A tryptophan on a helix of the CARD domain of human ASC (apoptosis-associated speck-like protein containing a CARD) marks the site considered here, where both chains of an antibody Fv meet the target. All structures and binding outcomes that follow are computed predictions rather than measurements.

The target sequence is AAKPGLHFIDQHRAALIARVTNVEWLLDALYGKVLTDEQYQAVRAEPTNPSKMRKLFSFTPAWNWTCKDLLLQALRESQSYLVEDLERS

The starting design is VH: QVQLVQSGAEVKKPGASVKVSCKGSGYTFTKSSIHWVRQAPGQRLEWIGEIFAGYRLARYNQKFKGRVTLTVDISASTAYMELSSLRSEDTAVYYCAREDYYYPYFDIWGQGTLVTVSS VL: DVVMTQSPLSLPVTPGEPASISCRSSQSLLLYDGYNRLNWYLQKPGQSPQLLIYGASNRFSGVPDRFSGSGSGTDFTLKISRVEAEDVGVYYCMQDLYETYTFGQGTKVEIK

Numbering is sequential along each chain, and residues without a chain label belong to the target. The tryptophan is W65. At the start, the heavy chain covers its neighbours N64 and T66 and extends to L70, K33 and V34. The light chain covers G5, L6, P61 and A62 in loops, and D10, R13 and F57 in helices.

With heavy-chain Y102L and light-chain D33Q, the predicted affinity for the target rises. The tyrosine lies against V34 and W63 and hydrogen-bonds to Q39 and the backbones of V34 and N64, whereas the leucine holds no lasting contact. The glutamine keeps the aspartate's contact with P61 and adds S58, and heavy-chain E50 gains a hydrogen bond to T66. With so much lost, the contacts do not readily explain the gain. Both replacements are carried forward as the running best.

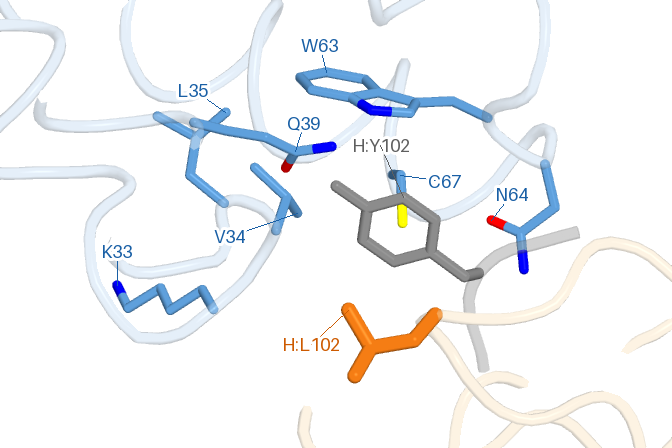
Heavy-chain Y102L near V34, Q39, W63 and N64, with the old side chain gray, the new one orange and target residues blue. Each close-up shows one of several predicted models, with close polar atoms joined by dashes; the text goes by what most predictions agree on, which may be fewer bonds.

Versus the running best, the variant with heavy-chain Y55M and light-chain Q27K is predicted to bind about equally well. Methionine rests on L70 as tyrosine does, suggesting that this hydrophobic contact needs no ring. The lysine turns a glancing contact with P4 into a hydrogen bond to its backbone, without evident benefit. Neither is kept.

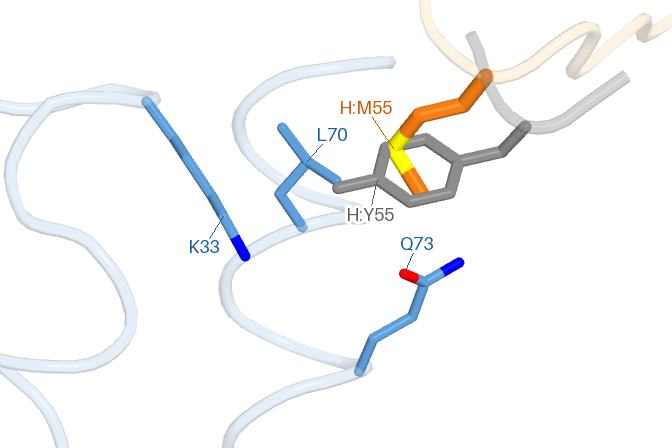
Heavy-chain Y55M with K33, L70 and Q73.

For the variant with heavy-chain Y101L and light-chain Q33D, the computed strength of binding persists. The tyrosine lies on K33 and V34, while the leucine instead meets T66, C67 and L70 and bonds to N64 through its backbone. The aspartate retains S58 but loses P61. Hydrogen bonds lost elsewhere, to T66 and N64, may offset the new packing, and the running best stands.

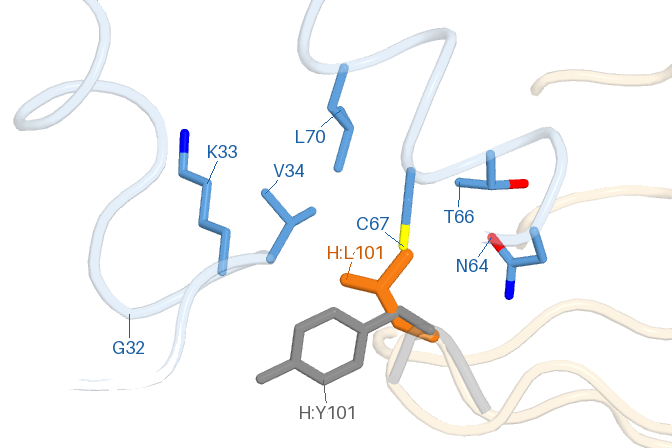
Heavy-chain Y101L among K33, V34, T66, C67 and L70.

Introducing light-chain Q33D, R37Q, E99R and Y101P is predicted to lower binding sharply. The new glutamine keeps its predecessor's hydrogen bond to the backbone of P61 but not that of W63, and light-chain R99 stays on W65 without the backbone bond to G5. The aspartate leaves S58 and P61, and the proline loses the tyrosine's faint contact with W65. Proline may distort CDR-L3, although no single cause is isolated. The variant is discarded.

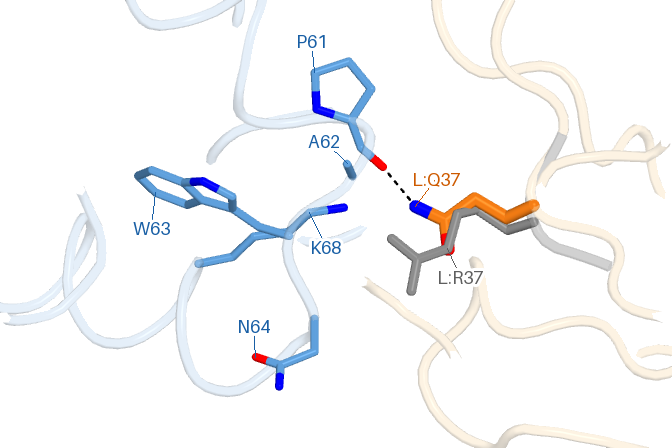
Light-chain R37Q with P61, W63 and K68.

Relative to the running best, heavy-chain F52Y and P104N make the modelled interaction neither stronger nor weaker. Either aromatic ring covers T66, so the hydroxyl appears to add little. The asparagine retains the proline's contact with N64 but not with A62. Neither replacement is adopted.

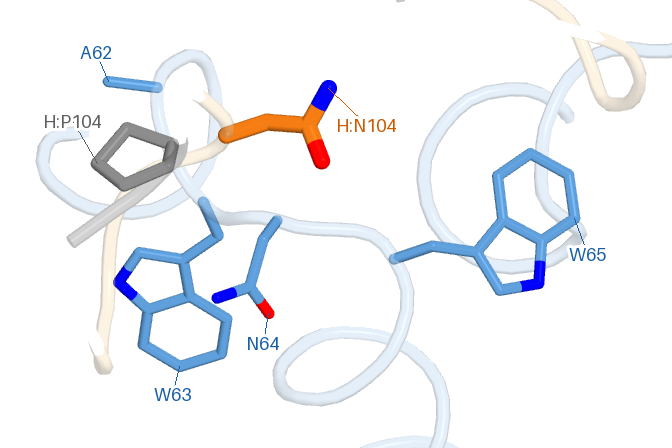
Heavy-chain P104N beside A62, W63, N64 and W65.

With light-chain E99R alone, the predicted affinity stays where it was. Both residues lie against W65 and share a main-chain hydrogen bond with G5. These contacts require no particular charge, which probably explains why the reversal is tolerated. The running best is unchanged.

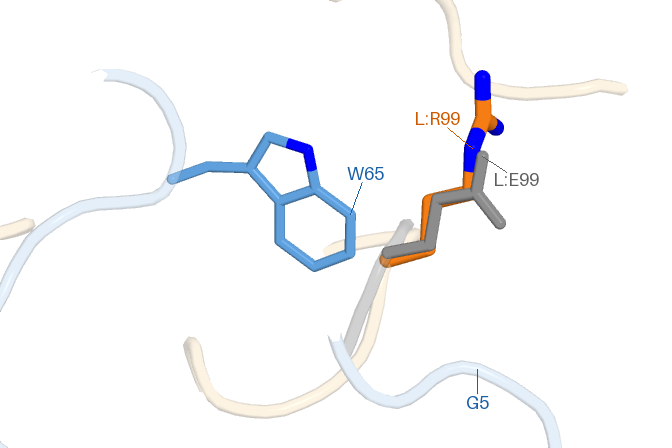
Light-chain E99R with G5 and W65.

Versus the running best, the variant combining heavy-chain D100Q and Y101L with light-chain R37N and E99R is expected to bind better. Heavy-chain Q100 bonds to N64 through its backbone, where the aspartate only grazes it. The leucine gives up K33, keeps V34 and adds T66, C67 and L70, a largely nonpolar patch suited to an aliphatic side chain. Light-chain N37 loses the arginine's bonds to the P61 and W63 backbones, while light-chain R99 preserves the contacts with G5 and W65. The credit cannot be divided, and all four replacements enter the running best.

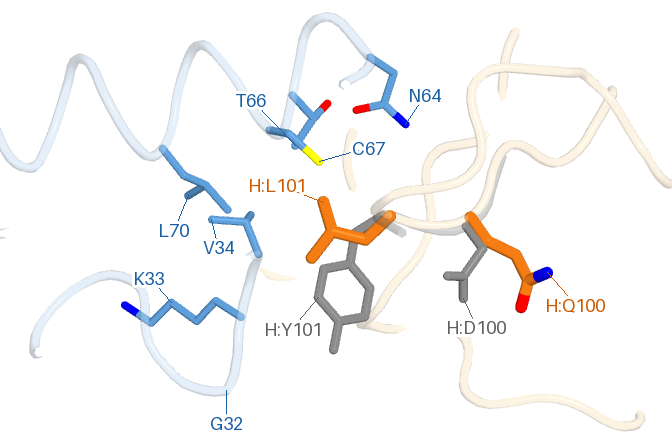
Heavy-chain Y101L and D100Q with V34, N64, T66, C67 and L70.

For the variant with heavy-chain Y55A and light-chain Y32L, Y35L and Y98T, the predicted strength of binding shrinks. The alanine no longer reaches L70. Light-chain Y32 hydrogen-bonds to D10 and lies against D10, R13 and P61, but leucine merely brushes R13. Light-chain L35 loses P61 and A62, and light-chain T98 keeps G5 without P4 or L6. The smaller side chains apparently cannot cover the same surface, and none is retained.

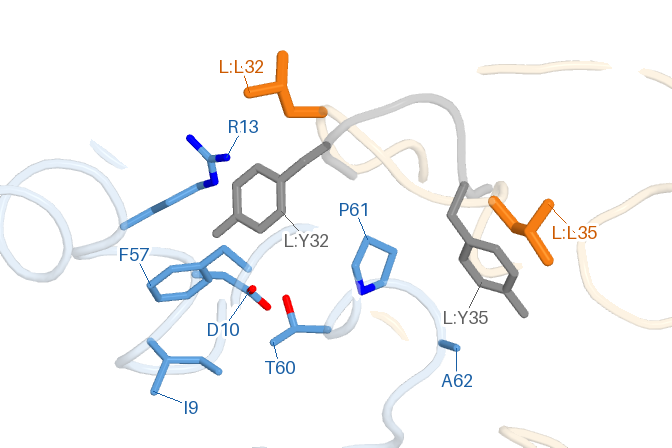
Light-chain Y32L and Y35L with D10, R13, P61 and A62.

Introducing heavy-chain F52Y and Y103K is predicted to leave binding intact. The ring at heavy-chain position 52 again sits on T66, and the lysine, like the tyrosine it replaces, only skims N64. So marginal a contact probably places few demands on the side chain. The running best stands.

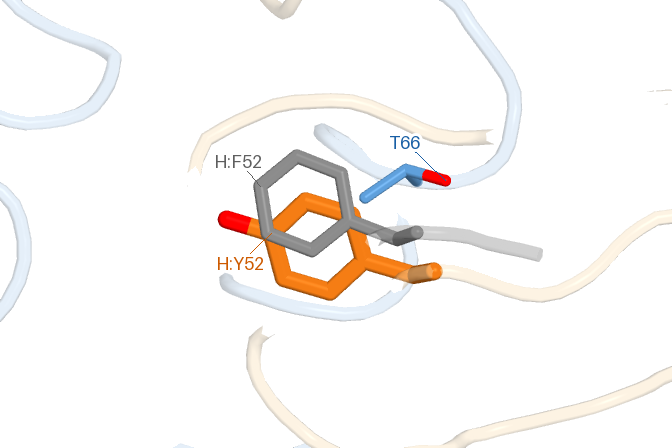
Heavy-chain F52Y beside T66.

Relative to the running best, heavy-chain L101H and light-chain Y35I make the computed interaction far weaker. Beforehand, the leucine covers V34, T66, C67 and L70, and the tyrosine covers P61 and A62. The variant cannot be placed reliably on the target, so its contacts are unknown. A polar histidine may suit the leucine's patch poorly, but losing the tyrosine could matter as much. Both replacements are dropped.

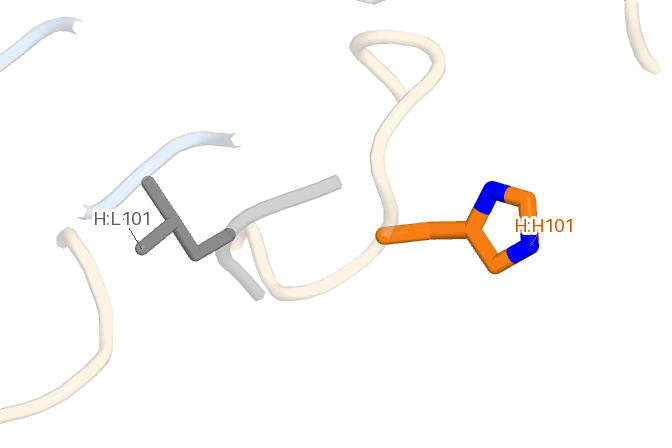
Heavy-chain L101H, with the old binder laid onto the new pose and no target residue close enough to draw.

With light-chain Q33D alone, the expected affinity holds level. The glutamine has no stable partner in the running best, whereas the aspartate touches T36. The binder sits differently in this model, however, so that contact cannot be read as a simple addition. Glutamine stays.

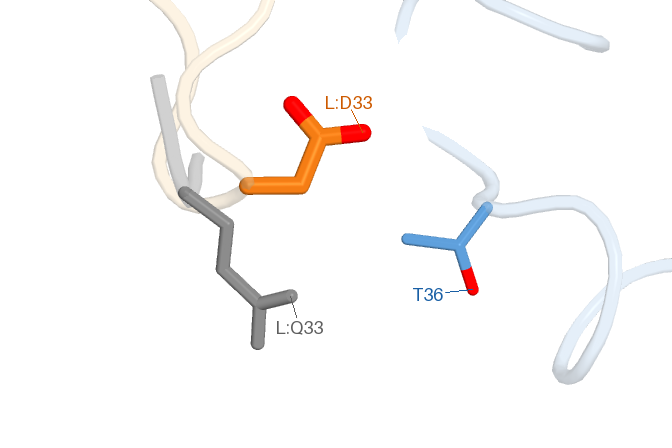
Light-chain Q33D near T36, with the old binder laid onto the new pose.

Versus the running best, light-chain G34V is predicted to bind slightly better. Glycine makes no persistent contact, while valine reaches P61, with no other contact changing. A little more nonpolar surface against the proline ring plausibly accounts for the small gain. The valine joins the running best.

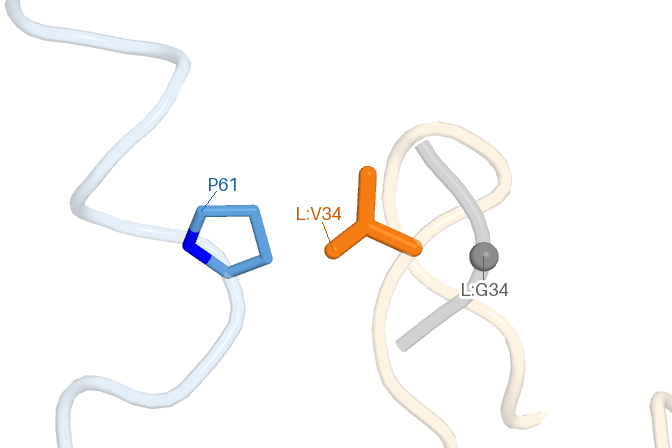
Light-chain G34V beside P61.

For the heavy-chain Q100E variant, the modelled strength of binding is maintained. Both residues hydrogen-bond to N64 through the main chain, which probably makes the added charge unimportant. Heavy-chain L57 loses its contact with D69 at no apparent cost. The replacement is not kept.

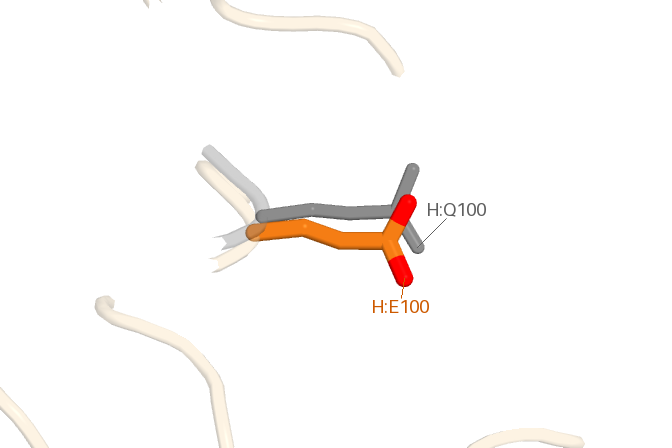
Heavy-chain Q100E, with no target residue near enough to be drawn.

Introducing heavy-chain Y55A, L102G and Y103K with light-chain V34E is expected to lower binding. The alanine loses L70, and the glycine exchanges the leucine's packing against V34 and C67 for faint contacts with A62, N64 and C67. The lysine still grazes N64, and the glutamate still meets P61. Lost hydrophobic packing in the heavy chain is a plausible cause, and the variant is set aside.

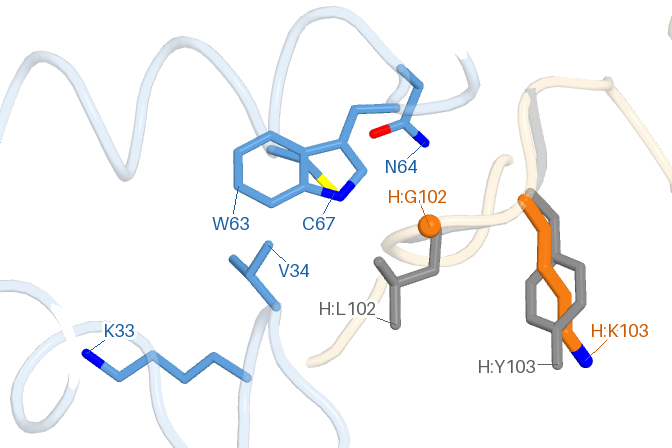
Heavy-chain L102G and Y103K with V34, N64 and C67.

Relative to the running best, heavy-chain L102Y makes the predicted interaction weaker. The restored tyrosine gives up C67 but spreads over K33, V34, L35 and T36 and bonds to the K33 backbone. Meanwhile, heavy-chain L101 loses T66 and L70, suggesting that the ring gains its contacts at its neighbour's expense. This agrees with the earlier gain when the tyrosine is removed, and leucine stays.

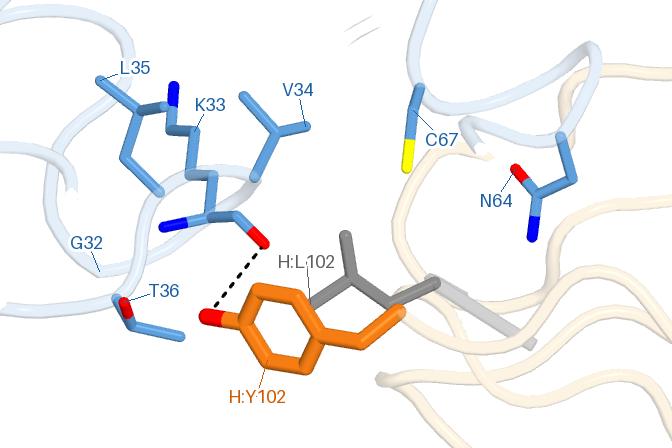
Heavy-chain L102Y with K33, V34, L35, T36 and C67.

With heavy-chain S33D and F52Y, the computed affinity remains about the same. The aspartate keeps the serine's hydrogen bond to T66 and adds another to N64, while the ring stays on T66. Elsewhere, heavy-chain Q100, L101 and L102 lose their hold on N64, L70 and C67 respectively, which may cancel any benefit. Neither replacement is adopted.

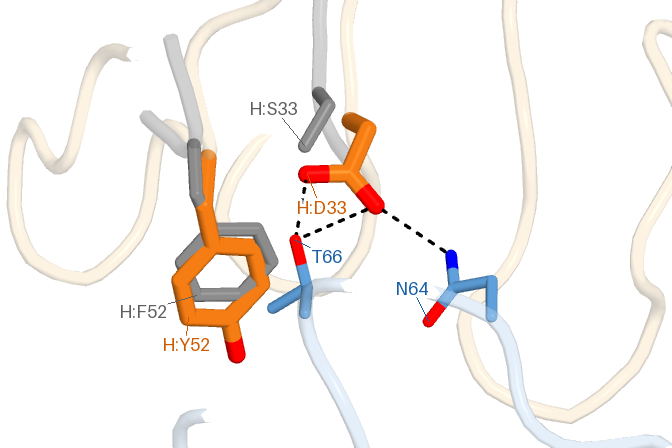
Heavy-chain S33D and F52Y with N64 and T66.

Versus the running best, the variant with heavy-chain A58T and L102G and light-chain V34E and D96T is predicted to bind about as well. Neither threonine site engages the target before or after, and the glutamate keeps P61. The glycine trades packing on V34 and C67 for backbone hydrogen bonds to N64, which may compensate. Since glycine and glutamate are tolerated here, and heavy-chain Y103K earlier, heavy-chain Y55A becomes the likeliest cause of the loss when those four are combined. The running best is retained.

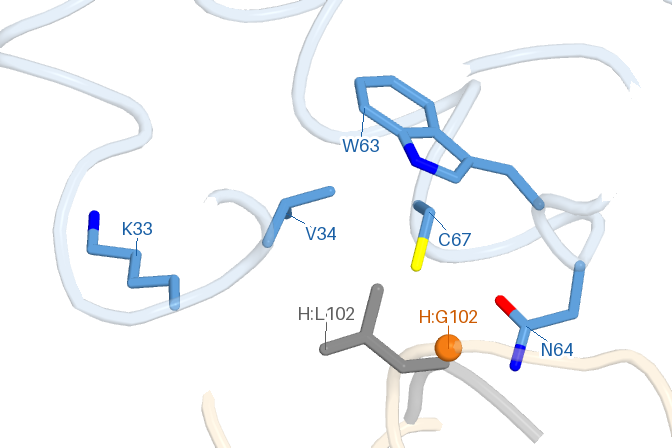
Heavy-chain L102G with V34, W63, N64 and C67.

For the variant with heavy-chain L101S and light-chain Y101V, the predicted strength of binding shrinks greatly. The serine bonds to N64 through its backbone but loses the leucine's packing on V34, T66, C67 and L70, probably being too small and polar for that patch. The valine loses only a slight contact with W65, yet the earlier variant lacking this tyrosine also fares far worse, so the ring may have a structural role. Either replacement could be responsible, and neither is kept.

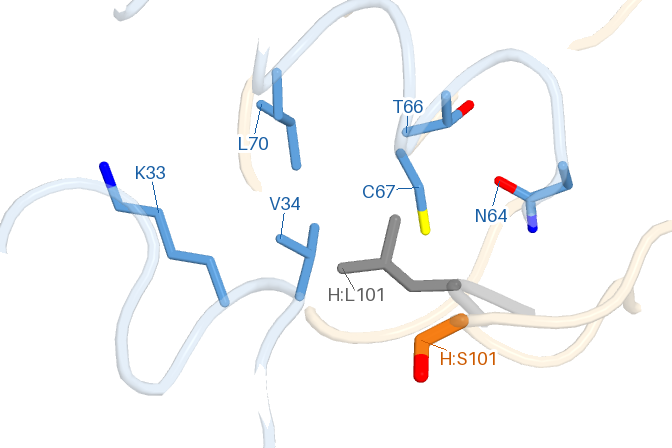
Heavy-chain L101S with V34, N64, T66, C67 and L70.

The best design overall carries heavy-chain D100Q, Y101L and Y102L and light-chain D33Q, G34V, R37N and E99R. It is predicted to bind far better than the starting design, and its interface is modelled with confidence.

Its sequence is VH: QVQLVQSGAEVKKPGASVKVSCKGSGYTFTKSSIHWVRQAPGQRLEWIGEIFAGYRLARYNQKFKGRVTLTVDISASTAYMELSSLRSEDTAVYYCAREQLLYPYFDIWGQGTLVTVSS VL: DVVMTQSPLSLPVTPGEPASISCRSSQSLLLYQVYNNLNWYLQKPGQSPQLLIYGASNRFSGVPDRFSGSGSGTDFTLKISRVEAEDVGVYYCMQDLYRTYTFGQGTKVEIK

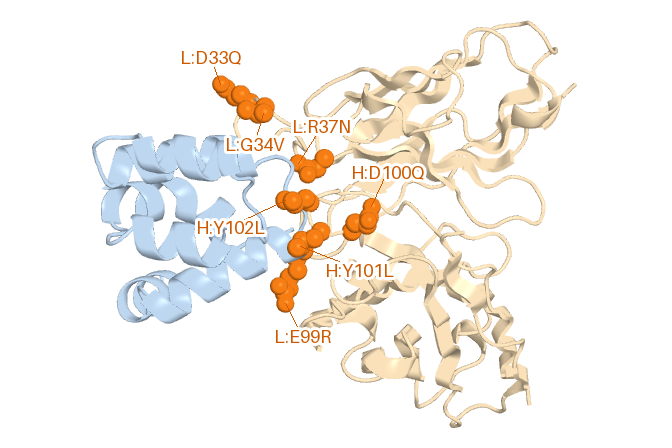
The final complex, with the target pale blue, the binder pale orange and side chains that differ from the start as orange spheres.

On this target, the predictions favor aliphatic packing over V34, T66, C67 and L70, supplied by leucines at heavy-chain positions 101 and 102. Beside them, they favor a sizeable side chain such as tyrosine or methionine at heavy-chain 55 against L70, and accept phenylalanine or tyrosine at heavy-chain 52 against T66. Around P61, they slightly prefer valine to glycine at light-chain 34. They also favor keeping the tyrosines at light-chain 32, 35 and 98, which together cover D10, R13, P61, A62 and the P4 to L6 loop, although that evidence comes from combined replacements. Heavy-chain 100 and light-chain 99 bond to N64 and G5 through the backbone and tolerate changes of charge.

The predictions argue against tyrosine at heavy-chain 102 and, less certainly, against serine or histidine at heavy-chain 101, alanine at heavy-chain 55 and removal of light-chain Y101. Extra hydrogen bonds bring no predicted gain where existing nonpolar packing is given up to make them.